Scientist: The target is a CopG family ribbon-helix-helix protein from Haloferacales: MPRMDHNPTSRVSFGIDDDVLDEFDGICDDEGVSRSERLRALVKQDVARHSDDDQDGMTLPETDRLTDAYLTLLDAAEPLHDAGLRVSREAAMNRLYSNDTPKSAVMDELIRPLKKQGFVKIDPAMSTVWITVRPPE

The starting binder is a nanobody, numbered sequentially along its chain: QLQLVESGGGLVQAGGSLRLSCTASGSHFAMGWFRQGPGKEREFVAVIIIKYGLTYYVDSVKGRFTISRDNAKNTLYLQMNSLKSEDTAVYYCAAWVLSPGIRRYWGKGTRVTVSS

Predicted structure:
């Protein structure tokens, strides 16, 4: 099977104390990942933590329609002590449907586009689906 | 039908301050400010979600503008400090109404001119 991706990569080399590396390799073995996989994940995590691509640059959703939906979800959401601002999928659909957006279309036309733009998350649970709303900063 | 009445616009020197007001008739869950500069499209400035007092600002005004609301008077304020020439615009009040389906209402606007 040929390689599926064509992302360029660079080779990185550095020294590290042997005892530190042995402990790191032990963690990798416990987690079932290779040294390279774990190092790559840690670098990506550090880049993401320092990235200007974090939601800081977004002011509002791209369209008036999505902006109105986002503000409606902020109003509908309730703080849960361990989960942030949440509204159930059912409650969100009840607040967002309209003559222009029937209930059956709310998820595809409003919620998923807002998730794609980073304004909400969709968090399935056993008995309900939660929409977690990212608050303004 | 909700009606919005803005006031407080005017001419101010750069570095100065100005306070806009917007009084709403009727029920709403959020209010905000947009602006339209000469030759530009209308852009978002700030919004307040009334339930929890959640506020959101466009990056260019953060730290300089403060949105607030007097719930007893149904009046929205925008305190604008450290004004710059690029803040020159017609400022529009907006309100969002609870209903099946989202409705946004607009005021007629109030002009702010920042001179150097």
């Amino acid at each position: 099977m040929p390689r599926m991706d064509h992302n360029p990569t660079s080779r990185v080399s550095f020294g590290i104390d042997d005892d530190v590396l042995d402990e790191f390799d032990g963690i990798c073995d416990d987690e079932g990942v290779s040294r390279s996989e774990r190092l790559r994940a840690l670098v990506k995590q550090d880049v993401a933590r320092h990235s200007d691509d974090d939601q800081d640059g977004m002011t509002l959703p791209e369209t008036d329609r999505l902006t109105d939906a986002y503000l409606t979800l902020l109003d509908a959401a309730e703080p849960l002590h361990d989960a942030g601002l949440r509204v159930s999928r059912e409650a969100a659909m009840n607040r967002l449907y309209s003559n222009d957006t029937p209930k059956s279309a709310v998820m595809d036309e409003l919620i998923r586009p807002l998730k794609k733009q980073g304004f909400v998350k969709i968090d399935p649970a056993m008995s309900t689906v939660w929409i977690t709303v990212r608050p303004p900063e | 039908q909700l009606q919005l009445v803005e006031s407080g616009g005017g001419l101010v020197q750069a570095g100065g301050s100005l306070r806009l007001s917007c009084t709403a008739s009727g029920s709403h869950f959020a209010m905000g400010w947009f602006r339209q500069g000469p030759g530009k499209e209308r852009e978002f400035v700030a919004v307040i979600i009334i339930k929890y007092g959640l506020t959101y600002y466009v990056d260019s005004v953060k730290g300089r503008f403060t949105i607030s609301r007097d719930n007893a008077k149904n009046t929205l304020y925008l305190q604008m400090n450290s004004l710059k020439s690029e803040d020159t615009a017609v400022y529009y009040c907006a309100a969002w109404v609870l209903s099946p389906g989202i409705r946004r209402y607009w005021g007629k606007g109030t002009r702010v001119t920042v001179s150097s």

Colleague: All structures and binding effects here are computed predictions, not laboratory measurements.

Scientist: If Leu98Ala and Ile102Val go into the binder, is the complex more or less stable?

Colleague: More stable, by prediction, so this becomes the parent. Leu98 grazes target Asp75 and Arg95, and alanine grazes only Arg95. Ile102 rests against target Asp68, Ala69, Thr72 and Leu96, while valine keeps only Asp68. The lost contacts don't explain the gain, and neither mutation can be credited alone.

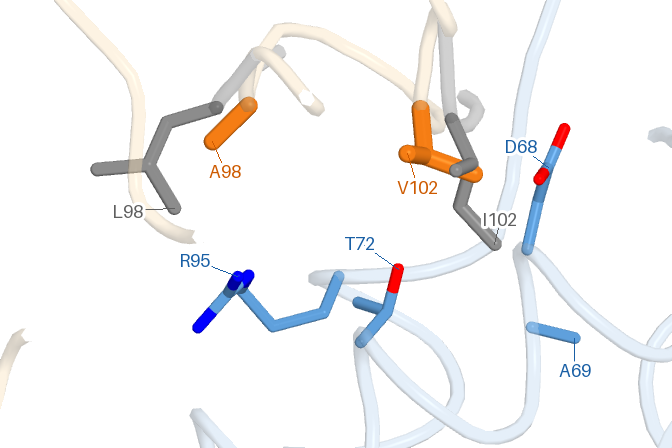
Leu98Ala and Ile102Val, with old side chains in gray laid onto the new pose, new ones in orange, and target Asp68, Ala69, Thr72 and Arg95 in blue. These views use one predicted model apiece and draw its polar contacts as dashes; the description keeps to bonds found in a majority of the models.

Scientist: Does a variant with Phe29Tyr and Trp96Tyr lose grip on the target?

Colleague: Yes, its predicted grip loosens greatly, and the parent stays. Tyr29 still lies against target Leu71, Thr72 and Asp75, adding a hydrogen bond to Thr72. Tyr96 keeps tryptophan's contacts with target Asp68 and Leu71. However, binder Ile49 loses its packing against target Asp75, as does binder Arg104 against target Asp64, suggesting a poorer overall fit.

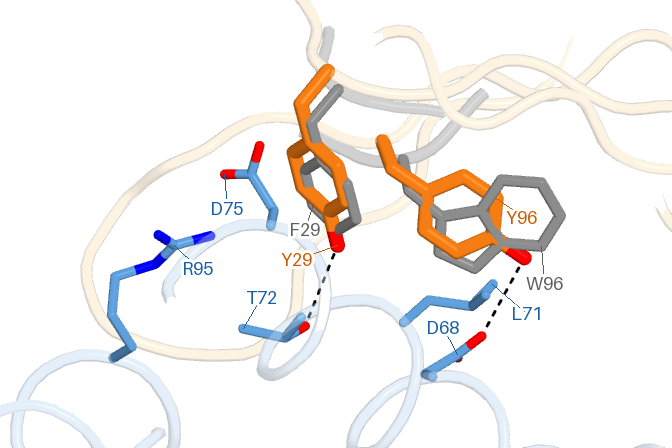
Phe29Tyr and Trp96Tyr beside target Asp68, Leu71, Thr72 and Asp75.

Scientist: Do Tyr56Leu and Arg104Asn strengthen the binder's hold?

Colleague: No, modelled binding stays roughly where it is, and neither is kept. Position 56 trades target Met58 for Thr59 and Leu60, retaining Pro136. Asn104 replaces arginine's salt bridges to target Asp64 and Asp68 with a hydrogen bond to Asp68. New packing, including binder Phe44 against target Thr59, may offset the lost charge.

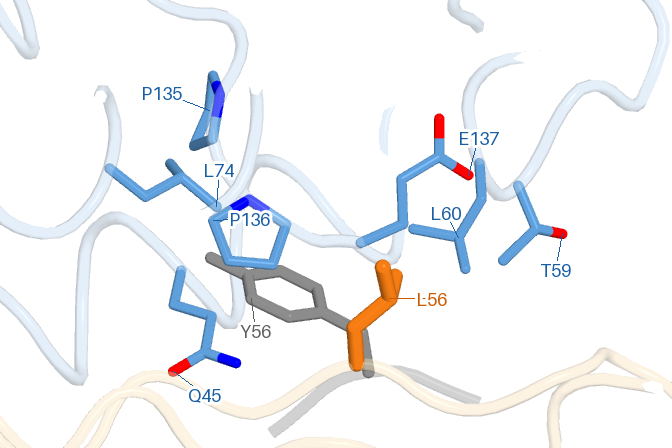
Tyr56Leu near target Thr59, Leu60 and Pro136.

Scientist: Tell me whether Arg104Tyr raises binding.

Colleague: It doesn't; it sharply lowers predicted binding and is dropped. Arginine pairs with target Asp64 and Asp68, whereas tyrosine cannot be placed reliably. A neutral ring is probably a poor partner for this acidic patch.

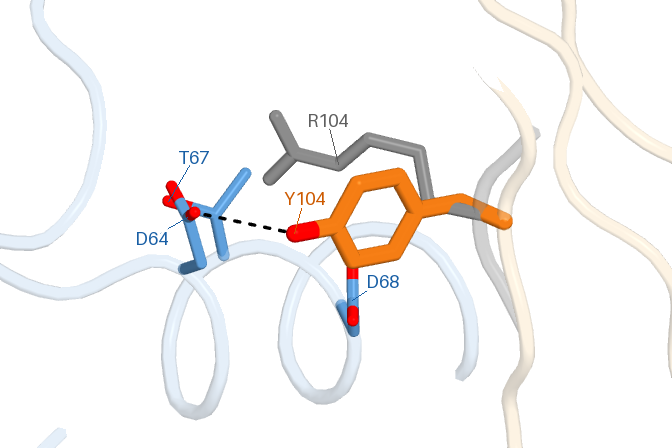
Arg104Tyr with target Asp64, Thr67 and Asp68.

Scientist: Is the target bound less tightly after Gly101Tyr?

Colleague: No, about equally tightly in the prediction, so the parent stands. Glycine makes a backbone-to-backbone hydrogen bond with target Tyr97. Tyrosine instead lies along target Tyr97, Ser98 and Asn99, hydrogen bonding to Asn99, while binder Val102 leaves target Asp68. It looks like an even exchange.

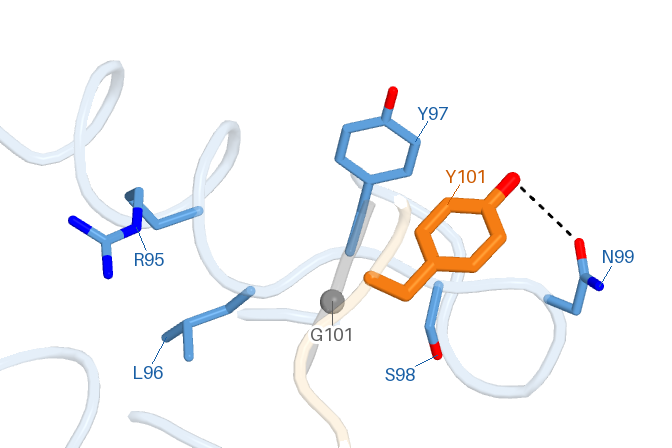
Gly101Tyr alongside target Tyr97, Ser98 and Asn99.

Scientist: Does pairing Tyr52Ile with Gly101Tyr reduce affinity?

Colleague: No, computed affinity is about unchanged, and the pair is set aside. Tyr52 meets target Val33, Glu37, Ala41 and Pro79; isoleucine only brushes target Leu74, and the pose shifts. Tyr101 repeats the previous round's exchange, so the ring at binder position 52 seems dispensable.

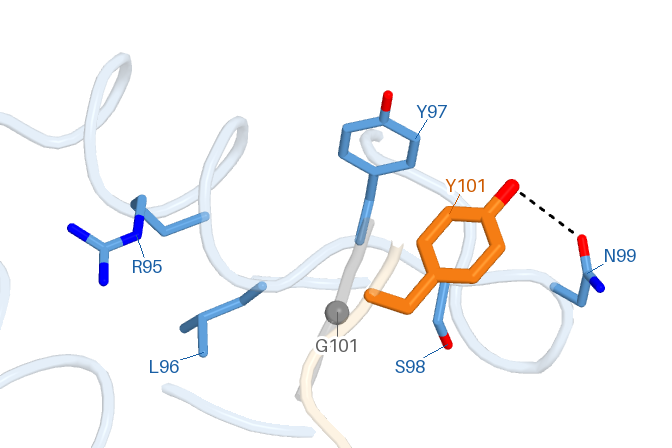
Gly101Tyr in the paired variant, with target Tyr97, Ser98 and Asn99.

Scientist: With Ala98Glu, is the complex more or less stable?

Colleague: About equally stable, as modelled, so alanine stays. Glutamate turns a glancing contact with target Arg95 into packing and a salt bridge, and binder Leu54 reaches target Leu42. The cost of taking water away from the charges may cancel their attraction.

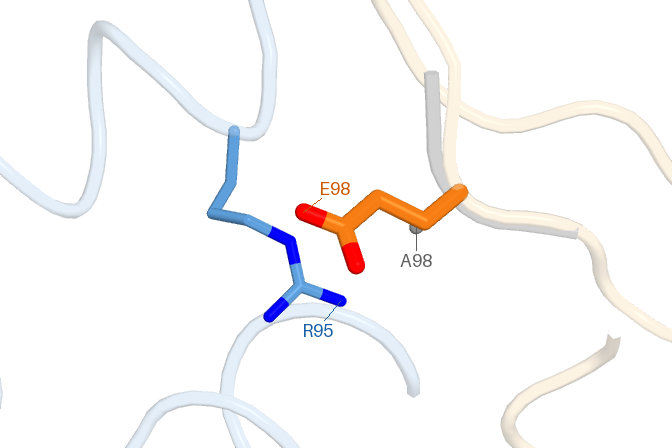
Ala98Glu and target Arg95.

Scientist: Does the binder lose grip with Phe29Tyr alone?

Colleague: Yes, its grip is expected to loosen, so phenylalanine remains. Both rings sit against Leu71, Thr72 and Asp75 on the target helix, and tyrosine adds a hydrogen bond to Thr72. That bond may not repay the cost of burying a hydroxyl.

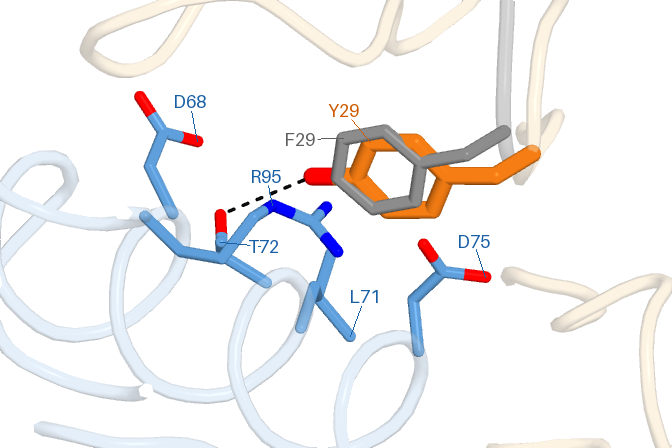
Phe29Tyr with target Leu71, Thr72 and Asp75.

Scientist: Does Val47Tyr strengthen the hold on the target?

Colleague: Yes, it strengthens predicted binding and joins the parent. Valine touches target Met58 and Leu71, while tyrosine spans from Leu71 in the helix to Pro136 in a loop. Binder Tyr56 swaps packing against target Met58 for a hydrogen bond to Thr59, and binder Leu54 meets target Leu42. The larger ring plausibly fills space that valine leaves open.

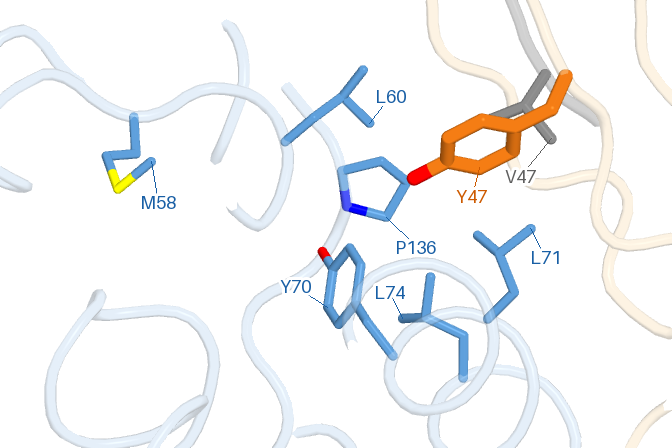
Val47Tyr among target Met58, Leu71 and Pro136.

Scientist: Say whether Tyr52Val with Arg104His raises binding.

Colleague: It doesn't; computed binding falls steeply, and both are discarded. Tyr52 contacts target Val33, Ala41, Pro79 and the Ala77 backbone, but valine finds no lasting partner. His104 hydrogen bonds to target Asp68 without arginine's salt bridges. The pose shifts and binder Tyr47 loses target Pro136, although binder Arg42 pairs with target Asp64. Either mutation could be responsible.

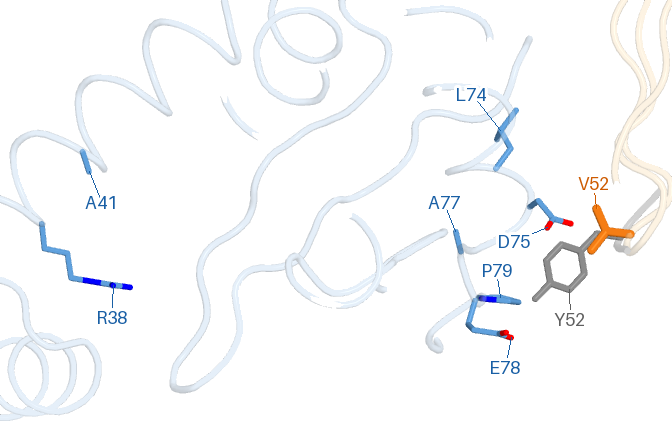
Tyr52Val near target Ala41, Ala77 and Pro79.

Scientist: Is the target held less tightly after Tyr47Val and Arg104Asn?

Colleague: Yes, far less tightly by prediction, so the parent is unchanged. Val47 touches target Met58 instead of Leu71 and Pro136, and Asn104 again trades salt bridges for a hydrogen bond to target Asp68. Undoing the earlier gain at 47 likely explains part of the drop, and losing the charge may add to it.

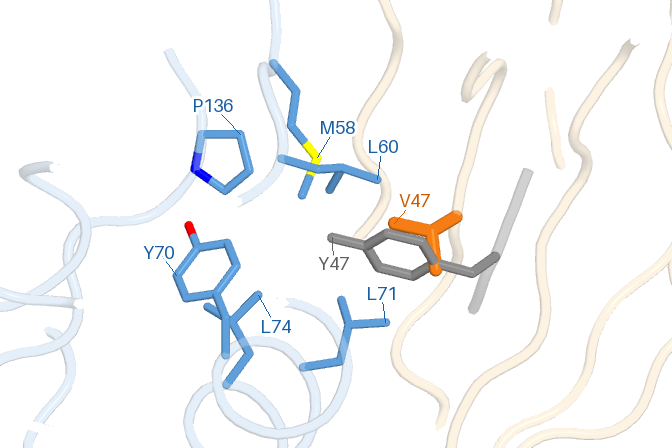
Tyr47Val with target Met58, Leu71 and Pro136.

Scientist: Does Phe29Met reduce the binder's affinity?

Colleague: Yes, it greatly reduces expected affinity and is not kept. Methionine retains target Thr72 and Asp75 but loses Leu71, and binder Ile49 comes off target Asp75. New polar contacts from binder Lys51 and Tyr52 to target Glu78 apparently don't compensate. A flat ring seems to cover this helix better than a flexible chain.

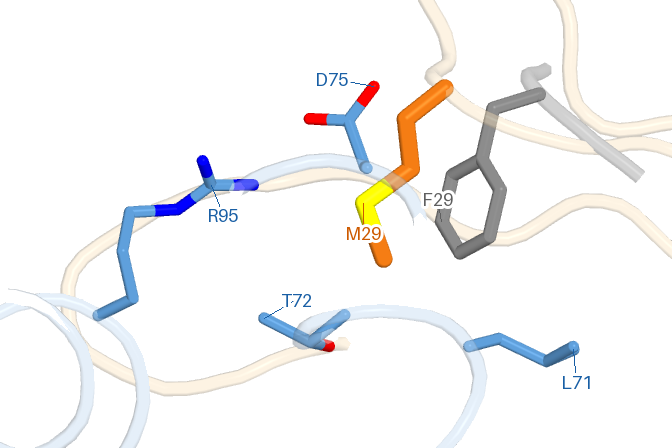
Phe29Met beside target Leu71, Thr72 and Asp75.

Scientist: If Ile50Val and Gly101Tyr go in, is the complex more or less stable?

Colleague: Its predicted stability is about the same, and neither carries forward. Ile50 leans on target Glu31 and hydrogen bonds through its backbone to target Arg38; valine only skims both. Tyr101 makes its familiar exchange around target Tyr97. The contacts at binder position 50 appear to matter little.

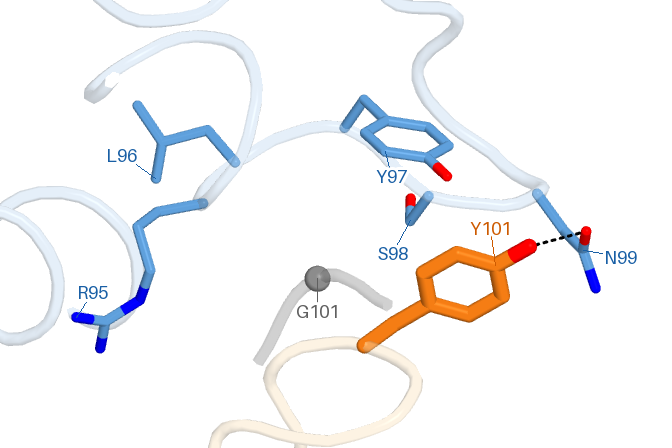
Gly101Tyr near target Tyr97, Ser98 and Asn99.

Scientist: Does the Trp96Val variant lose grip?

Colleague: Yes, its modelled grip is much looser, so tryptophan stays. Tryptophan covers target Asp68 and Leu71 and hydrogen bonds to Asp68. Valine, small and without a side-chain donor, hardly reaches either. Binder Tyr47 and Ile49 also lose target Pro136 and Leu74, respectively, so the large ring may steady the wider interface.

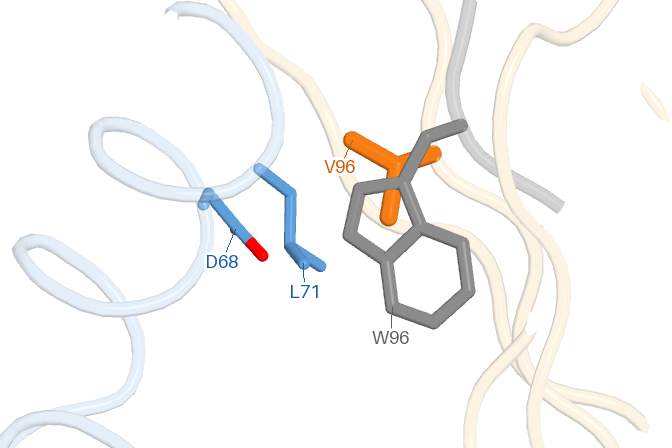
Trp96Val with target Asp68 and Leu71.

Scientist: Does Tyr52Arg strengthen the binder's hold?

Colleague: Yes, predicted binding strengthens, and this becomes the parent. Arginine gives up target Val33, Ala41 and the Ala77 backbone, keeps Pro79, and forms a salt bridge with Glu78. Binder Lys51 also pairs with that glutamate, leaving target Val33 and Arg38. Matching the charge on this target strand seems worth more than the lost contacts.

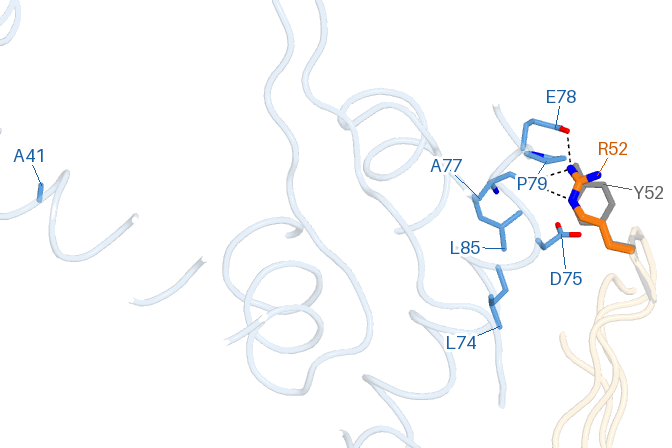
Tyr52Arg beside target Ala77, Glu78 and Pro79.

Scientist: Tell me whether Phe29Asn raises binding.

Colleague: It doesn't; computed binding drops heavily, and the parent stands. Asparagine hydrogen bonds to target Asp75 but gives up phenylalanine's contacts with Leu71 and Thr72. A small polar group apparently cannot replace that broad nonpolar surface.

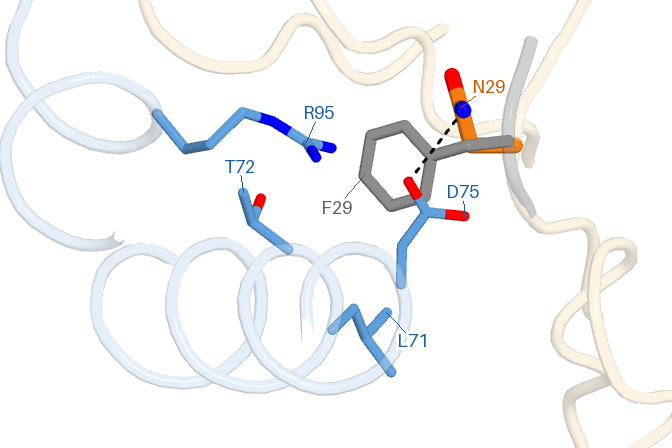
Phe29Asn near target Leu71, Thr72 and Asp75.

Scientist: Do Arg52Lys and Arg104Tyr reduce affinity?

Colleague: Yes, predicted affinity is far lower, and neither is adopted. Lys52 leaves target Glu78 and Pro79 to hydrogen bond with the backbone of Leu74, Asp75 and Ala77. Tyr104 merely rests against target Asp68. Both positions lose their salt bridges, but Arg104Tyr is already very costly alone, so lysine's share is unclear.

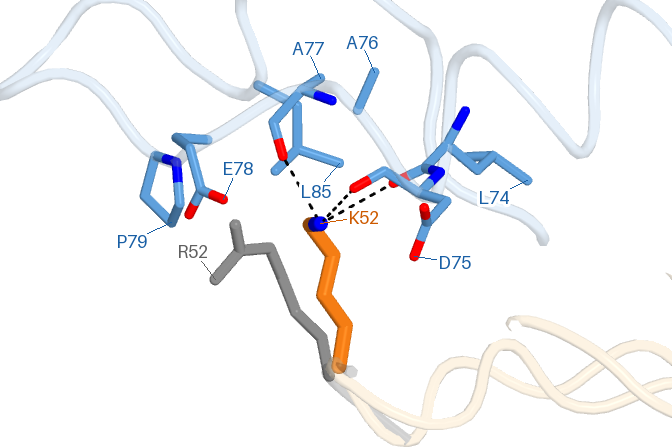
Arg52Lys with target Leu74, Asp75, Ala77 and Glu78.

Scientist: Which design comes out best overall?

Colleague: The one carrying Val47Tyr, Tyr52Arg, Leu98Ala and Ile102Val. Its interface is confidently modelled, and it is predicted to bind far better than the start.

Its sequence is: QLQLVESGGGLVQAGGSLRLSCTASGSHFAMGWFRQGPGKEREFVAYIIIKRGLTYYVDSVKGRFTISRDNAKNTLYLQMNSLKSEDTAVYYCAAWVASPGVRRYWGKGTRVTVSS

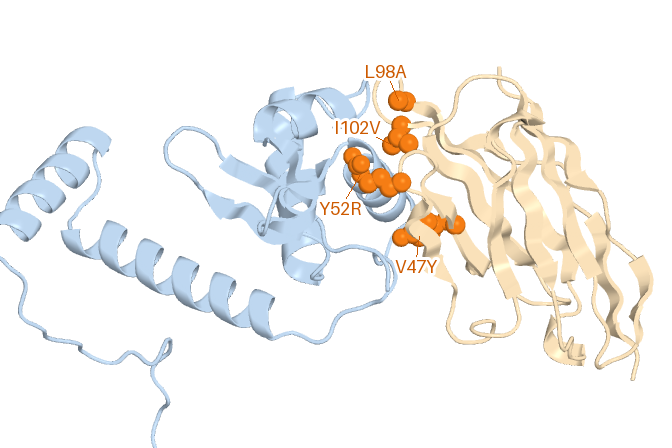
The whole final complex, with the target pale blue, the binder pale orange and side chains that differ from the start as orange spheres.

Scientist: What does this target want from a binder?

Colleague: The predictions favor aromatic rings around Leu71 on the target helix: binder Phe29, Trp96 with its hydrogen bond to target Asp68, and Tyr47 reaching to target Pro136. They also favor positive charge on either side, with binder Arg104 at target Asp64 and Asp68, and binder Arg52 and Lys51 at target Glu78. Binder Phe44 and Ile49 add nonpolar contact, though, like Lys51, they are never varied.

Smaller side chains at binder positions 98 and 102 are favored as a pair, while extra contacts from Glu98 or Tyr101 bring no predicted gain. The changes to avoid are a hydroxyl, flexible chain or small polar group at 29, a small side chain at 96, and removing the charge at 104, which is tolerated only alongside Tyr56Leu. An added hydrogen bond or salt bridge does not by itself mean better predicted binding.